# Editing a minibinder against bacterial GrpE

Target, the nucleotide exchange factor GrpE: MNTPREFQTQHAERRAREALAQARSTLERALRELDRYTSRFEEAESLRDKADVMNWTLNELACNINPNLRLDLIASAQAELVRADTME

Starting binder, 84 residues: MSIPELIEKIIDTVIELIKIFEKLKKALEGKGSKDILKALKDIKKSLKSIKKYVEEIEKKGASPSESLNVASTVNFALSQMSNQ

A model of the two together, with the target as the first chain:
Amino acid sequence: MNTPREFQTQHAERRAREALAQARSTLERALRELDRYTSRFEEAESLRDKADVMNWTLNELACNINPNLRLDLIASAQAELVRADTME
Amino acid sequence: MSIPELIEKIIDTVIELIKIFEKLKKALEGKGSKDILKALKDIKKSLKSIKKYVEEIEKKGASPSESLNVASTVNFALSQMSNQ
Repeated sequence: MNTPREFQTQHAERRAREALAQARSTLERALRELDRYTSRFEEAESLRDKADVMNWTLNELACNINPNLRLDLIASAQAELVRADTME
Repeated sequence: MSIPELIEKIIDTVIELIKIFEKLKKALEGKGSKDILKALKDIKKSLKSIKKYVEEIEKKGASPSESLNVASTVNFALSQMSNQ
């Protein structure tokens, strides 16, 4: 059985890996959205339509990227590391 | 490439990405669709590079502090896309 510090350290390590994996997943989603935008932008027939597609796509990218969720994951992992260091 | 070198490459790429966002802003303000597509292509290239560096960092087994540093840097870069 792990000591409380060892258990807390394992938790903090898992949280940090999760944060990094989420960052990678968000990059993958952003790349897919850029491909969709490029296709729609090339299909648009007027300059106004192209601007509308661009603004819509930037808003979609912002909605699909959740900086508050990622900040929460990072803050949680940092707190777990601090707790692990202070256990004794 | 070492994990500190990979992190440096990510930071360098984020700095370049911010410059590309400025070009995209100018392209939206009245430049033609070629300039917009060029900026989007350059953004895609930069994000692909960052993703590749993140994947290598994951493969090598970054420390918790290194992992959180990378995650924060990526989050910062992506948040800059939302307000162009």

The site lies along GrpE's helices, where nonpolar residues such as Leu20, Leu27, Phe41 and Met54 sit beside charged Arg24, Glu28 and Asp35. The binder meets them mainly with its second and third helices. All structures and outcomes here come from a computational model and, though plausible, are untested by experiment.

## 1. p.Glu55Tyr + p.Glu58Asp + p.Ser82Trp

In binder helix 2, Glu55 lies near the target's like-charged Glu28, while Glu58 contacts target Leu20 and forms a salt bridge with Arg24. Ser82 in helix 3 grazes target Ala62. What happens when all three change?

Result: The variant is predicted to bind worse than the start, which remains the baseline. Trp82 hydrogen-bonds to the backbone of target Leu61, but Tyr55 finds no steady partner. Asp58 keeps the salt bridge, yet both it and binder Val54 lose target Leu20, which may outweigh the gain.

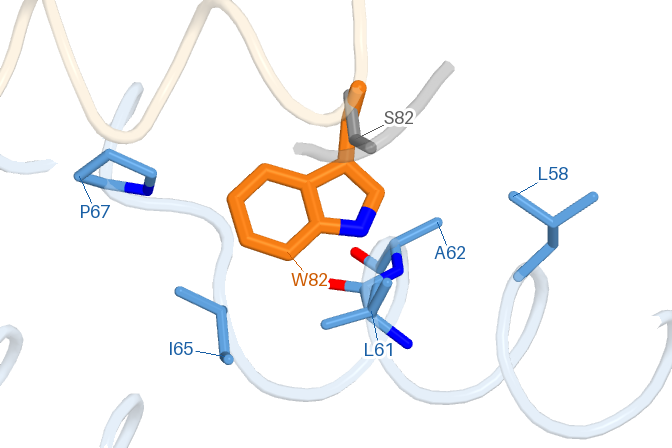
Binder edit p.Ser82Trp, old side chain gray and new orange, with target Leu61, Ala62 and Ile65 in blue. Only one of the repeated predictions is pictured each time, with dashes for its possible hydrogen bonds; the text counts only contacts that most of the models share.

## 2. p.Lys44Leu + p.Leu68Thr + p.Leu78Val

Binder Lys44 in helix 2 touches target Leu31 and pairs with Asp35. In helix 3, Leu68 meets target Ala16, Ala77 and Gln78, and Leu78 meets target Thr26 and Leu27. How do shorter side chains fare?

Result: Predicted binding is far worse. The pose shifts: Leu44 has no salt bridge, Thr68 only brushes target Ala16, and Val78 loses target Leu27. Thinner packing is a plausible cause, though no edit is isolated.

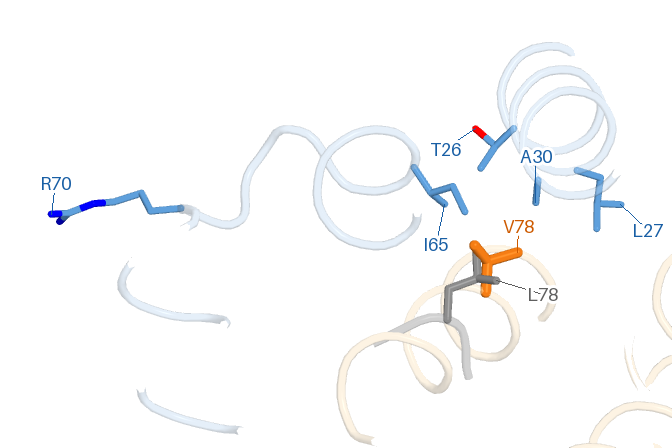
Edit p.Leu78Val with target Thr26, Leu27 and Ile65.

## 3. p.Ile36Met

Ile36 in binder helix 2 rests against target Phe41. What does methionine do here?

Result: It is superior by the score and joins the baseline. Met36 keeps target Phe41 and adds Ala51 and Met54, probably because its longer, unbranched chain fits this nonpolar patch.

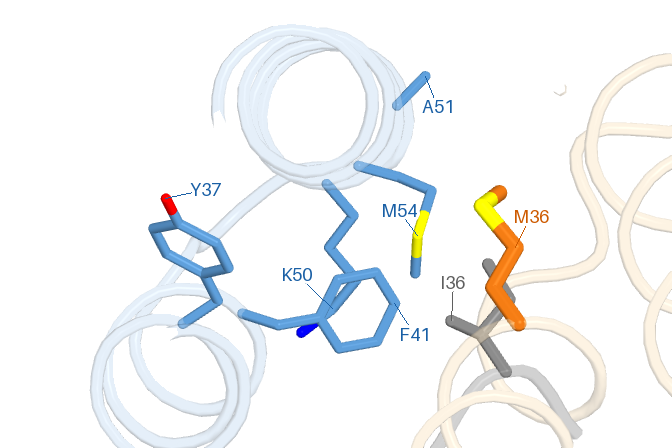
Edit p.Ile36Met with target Phe41, Ala51 and Met54.

## 4. p.Lys44Met

Binder Lys44 now touches target Leu34 and pairs with Asp35. Does removing its charge matter?

Result: The score is essentially unchanged, and Lys44 stays. Met44 touches both target residues without the salt bridge, while binder Met36 loses target Phe41. The charge pair appears dispensable when a long side chain remains.

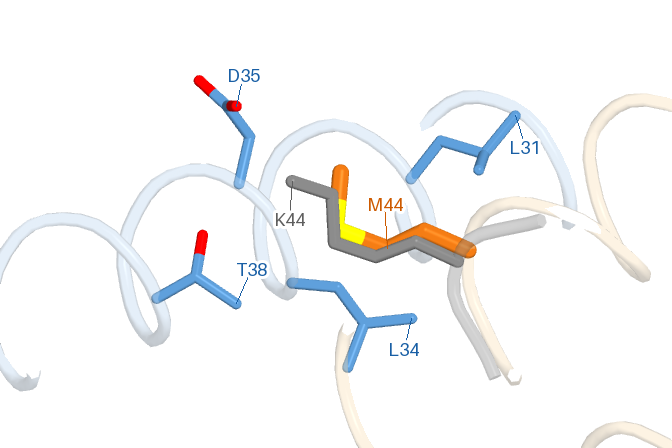
Edit p.Lys44Met with target Leu34 and Asp35.

## 5. p.Ser49Glu + p.Val70Ala + p.Ser82Ala

Ser49 in binder helix 2 has no steady target partner. In helix 3, Val70 touches target Leu20, and Ser82 meets target Ala62 and Ile65 and hydrogen-bonds to Asn66. What follows from a glutamate and two alanines?

Result: This variant is predicted to bind better, and all three edits carry forward. Both alanines keep their packing partners, although the hydrogen bond goes, and Glu49 stays unengaged. Binder Leu78 gains target Ile65, so smaller neighbours may let helix 3 settle closer, but the credit cannot be divided.

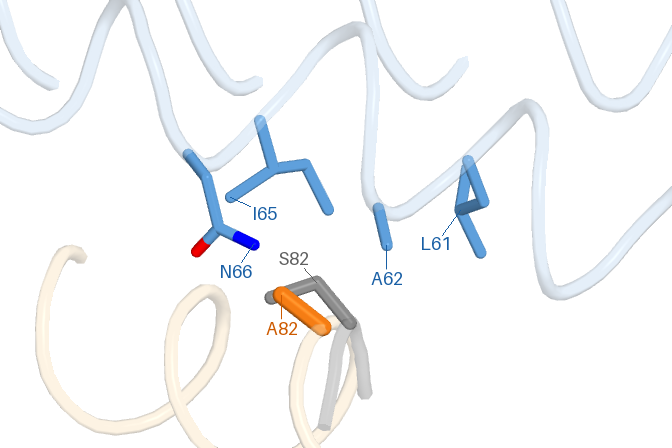
Edit p.Ser82Ala with target Ala62, Ile65 and Asn66.

## 6. p.Leu40Ile + p.Lys41His + p.Leu78Glu

In binder helix 2, Leu40 contacts target Thr38 and Met54, and Lys41 skims target Glu42. Binder Leu78 sits among target Thr26, Leu27, Ile65 and Leu69. How does this combination compare?

Result: By the score, it is far inferior. Ile40 keeps target Met54, His41 has no steady contact, and Glu78 loses both target leucines. Placing a charge in nonpolar surroundings is a likely cost.

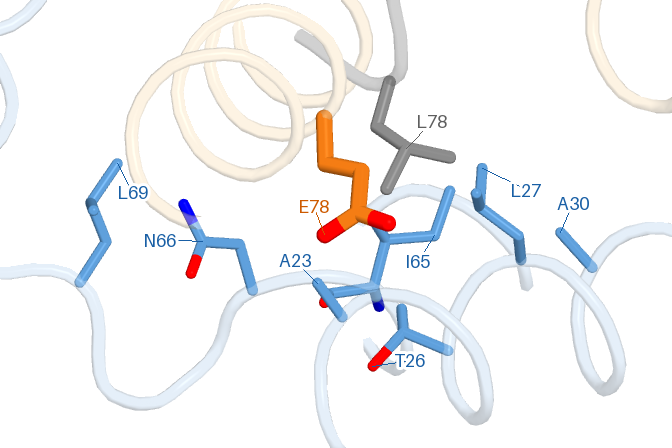
Edit p.Leu78Glu with target Leu27, Ile65 and Leu69.

## 7. p.Ser33Ile

Ser33 in binder helix 2 lies against target Lys50. What if it becomes larger and nonpolar?

Result: The model predicts worse binding. Ile33 adds target Phe41 and Leu47, so the contacts do not explain the decline.

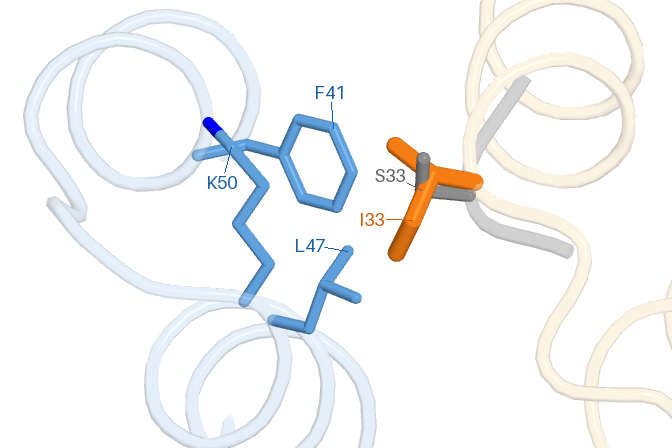
Edit p.Ser33Ile with target Phe41, Leu47 and Lys50.

## 8. p.Met36Ile + p.Ser67Asn

Binder Met36 touches target Phe41 and Met54, while Ser67 in helix 3 touches target Ala16 and Leu20. What comes of restoring isoleucine and adding asparagine?

Result: The pair is inferior to the baseline by the score. Both positions keep their partners, but binder Leu24 and Leu40 lose target Met54. That rearrangement may be responsible, despite gains elsewhere.

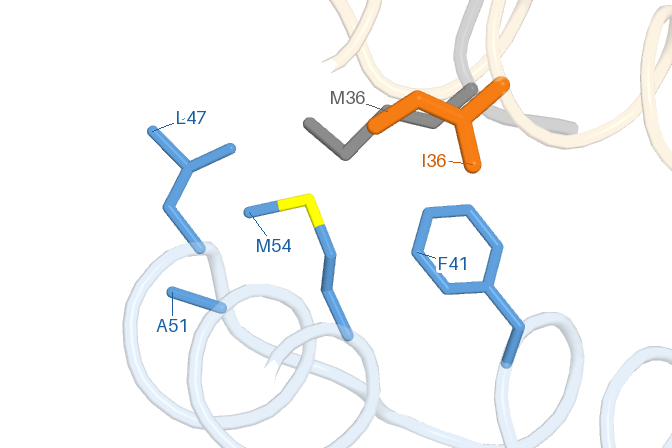
Edit p.Met36Ile with target Phe41 and Met54.

## 9. p.Leu28Met + p.Glu58Tyr + p.Leu68Arg

Leu28 in binder helix 1 contacts target Met54, binder Glu58 pairs with target Arg24, and binder Leu68 meets target Ala16, Ala77 and Gln78. What is the effect of replacing them together?

Result: The variant is predicted to bind far worse. The model cannot place it reliably, so its contacts are unknown. A bulky charge at 68 and the missing acid at 58 could both contribute.

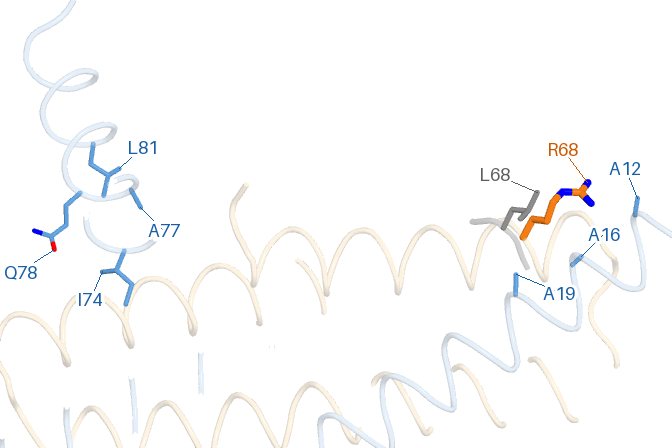
Edit p.Leu68Arg with target Ala16, Ala77 and Gln78.

## 10. p.Met36Leu + p.Ser72Ala

Binder Met36 lies against target Phe41 and Met54, and Ser72 in helix 3 just reaches target Ile74 and Gln78. How do leucine and alanine compare?

Result: Predicted binding is worse. Leu36 meets target Phe41, Ala51 and Met54, and Ala72 grazes only target Ile74. These contacts offer no clear explanation.

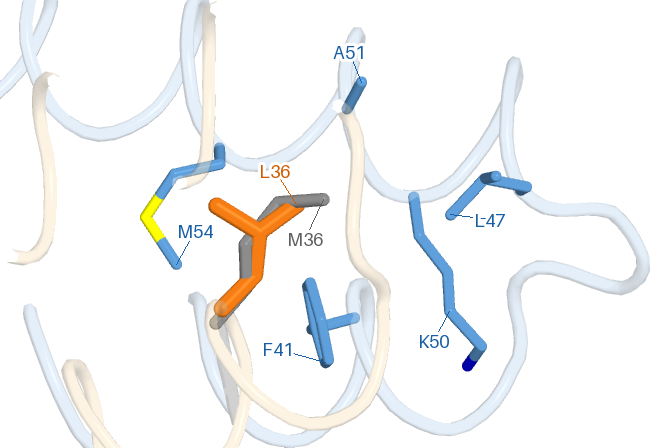
Edit p.Met36Leu with target Phe41, Ala51 and Met54.

## 11. p.Leu37Lys + p.Leu78Lys

Leu37 in binder helix 2 touches target Phe41 and Glu42, and binder Leu78 touches target Thr26, Leu27, Ile65 and Leu69. What do two lysines bring?

Result: They are far inferior by the score. Lys37 gains a salt bridge to target Glu42, but Lys78 leaves target Thr26, Leu27 and Leu69, and binder Ala82 loses its packing. Position 78 seems unsuited to either charge, although neither is tested alone.

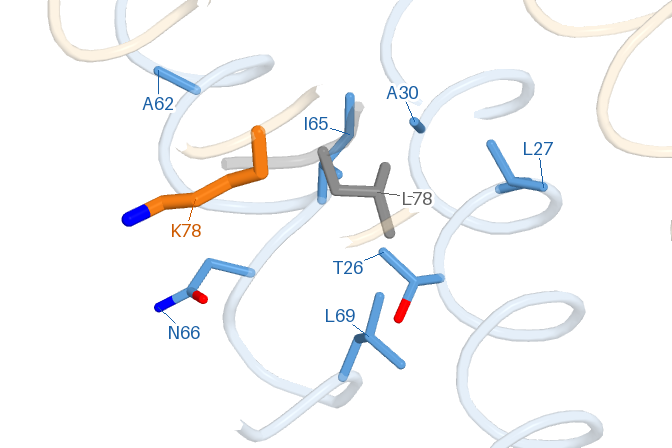
Edit p.Leu78Lys with target Leu27, Ala62, Ile65 and Asn66.

## 12. p.Asn75Asp

Asn75 in binder helix 3 nestles against target Leu69, Leu71 and Ile74. How does its charged counterpart behave?

Result: The variant is predicted to bind worse. Asp75 instead meets target Pro67 and forms a salt bridge with Arg70, while binder Leu78 loses target Leu27 and Leu69. The new pairing probably fails to repay the lost packing.

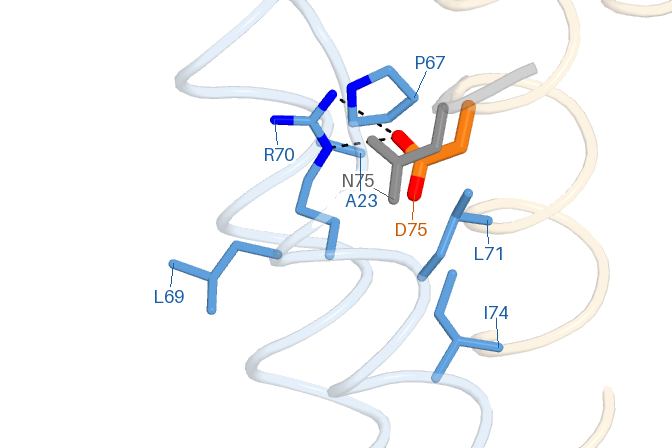
Edit p.Asn75Asp with target Pro67, Leu69 and Arg70.

## 13. p.Leu47Gln + p.Glu55Asp + p.Val74Ala

In binder helix 2, Leu47 covers target Leu27 and Leu31, and Glu55 sits near target Glu28. Val74 in helix 3 touches target Ala23. Where do these edits leave the design?

Result: It is inferior by the score. Gln47 trades target Leu27 for Leu34, and Asp55 and Ala74 make only glancing contacts. Reduced nonpolar coverage may outweigh any relief of charge repulsion.

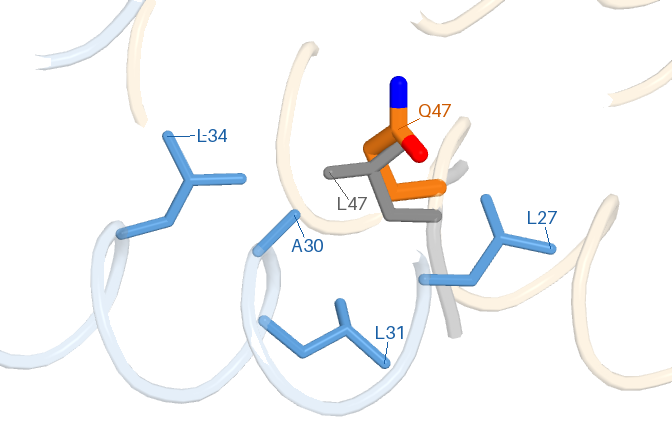
Edit p.Leu47Gln with target Leu27, Leu31 and Leu34.

## 14. p.Met36Ile

Binder Met36 spans target Phe41 and Met54. What does isoleucine do on its own?

Result: Worse binding is predicted. Ile36 reaches only target Phe41, and binder Met81 loses target Ile65. Because isoleucine does touch target Met54 in variant 8, methionine's advantage probably involves overall fit as well as reach.

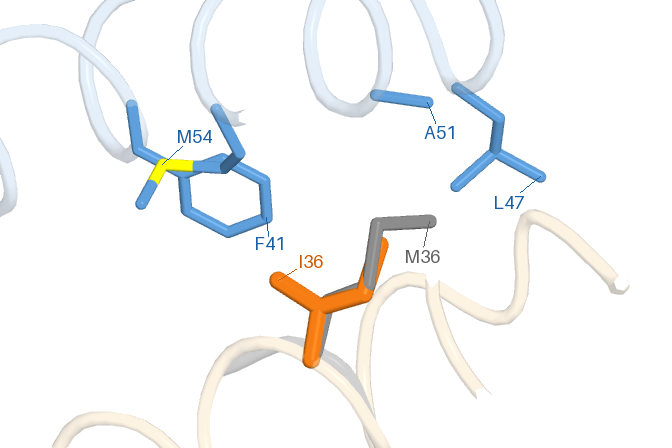
Edit p.Met36Ile with target Phe41, Ala51 and Met54.

## 15. p.Leu68Phe

Binder Leu68 bridges target Ala16, Ala77 and Gln78. How does an aromatic ring fare there?

Result: This variant is far inferior by the score. Phe68 lies against target Arg15, Ala16 and Ala19, and binder Ala71, Asn75 and Leu78 each lose a partner. The ring may be too bulky for leucine's place.

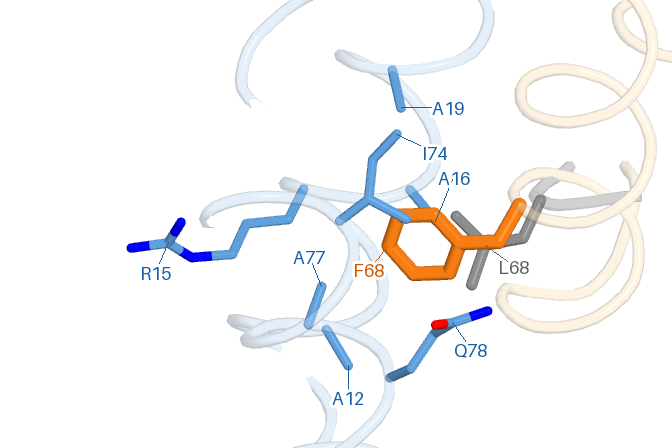
Edit p.Leu68Phe with target Arg15, Ala16, Ala19 and Ala77.

## 16. p.Pro64Ala + p.Ser67Tyr

In binder helix 3, Pro64 touches target Glu13 and Leu81, and Ser67 touches target Ala16 and Leu20. What happens with alanine and tyrosine?

Result: The variant is predicted to bind better and becomes the baseline. Ala64 adds target Ala12 and Tyr67 adds target Arg17, although binder Glu58 loses target Leu20. Broader coverage of this target helix may explain the gain, which could come from either edit or both.

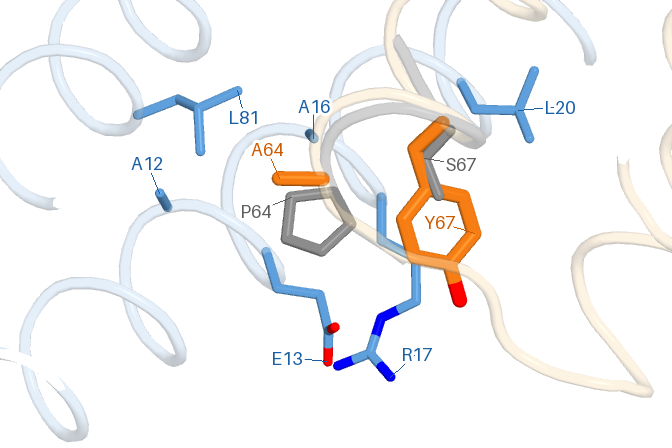
Edits p.Pro64Ala + p.Ser67Tyr with target Ala12, Glu13, Arg17 and Leu20.

## What does GrpE want from a binder?

The best design carries p.Ile36Met + p.Ser49Glu + p.Pro64Ala + p.Ser67Tyr + p.Val70Ala + p.Ser82Ala and is predicted to bind far better than the start.

Final sequence: MSIPELIEKIIDTVIELIKIFEKLKKALEGKGSKDMLKALKDIKKSLKEIKKYVEEIEKKGASASEYLNAASTVNFALSQMANQ

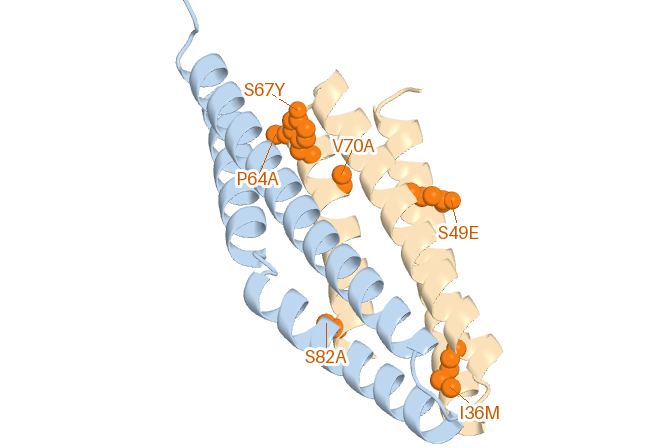
The final complex, with the target pale blue, the binder pale orange and side chains that differ from the start as orange spheres.

The predictions favor a long, well-fitted nonpolar interface. On the binder, single edits support flexible Met36 against target Phe41 and Met54, medium-sized Leu68 between target Ala16 and Ala77, and neutral Asn75 beside target Leu69. Combined edits suggest keeping binder Leu47 and Leu78 over target Leu27, and binder Glu58 by target Arg24. They also favor alanines at binder positions 64, 70 and 82, with tyrosine at 67.

The model argues against a ring at binder position 68, isoleucine at 33 or 36, aspartate at 75 and, less directly, charged or shorter residues at 68 and 78. A new salt bridge does not appear to compensate for disturbed packing.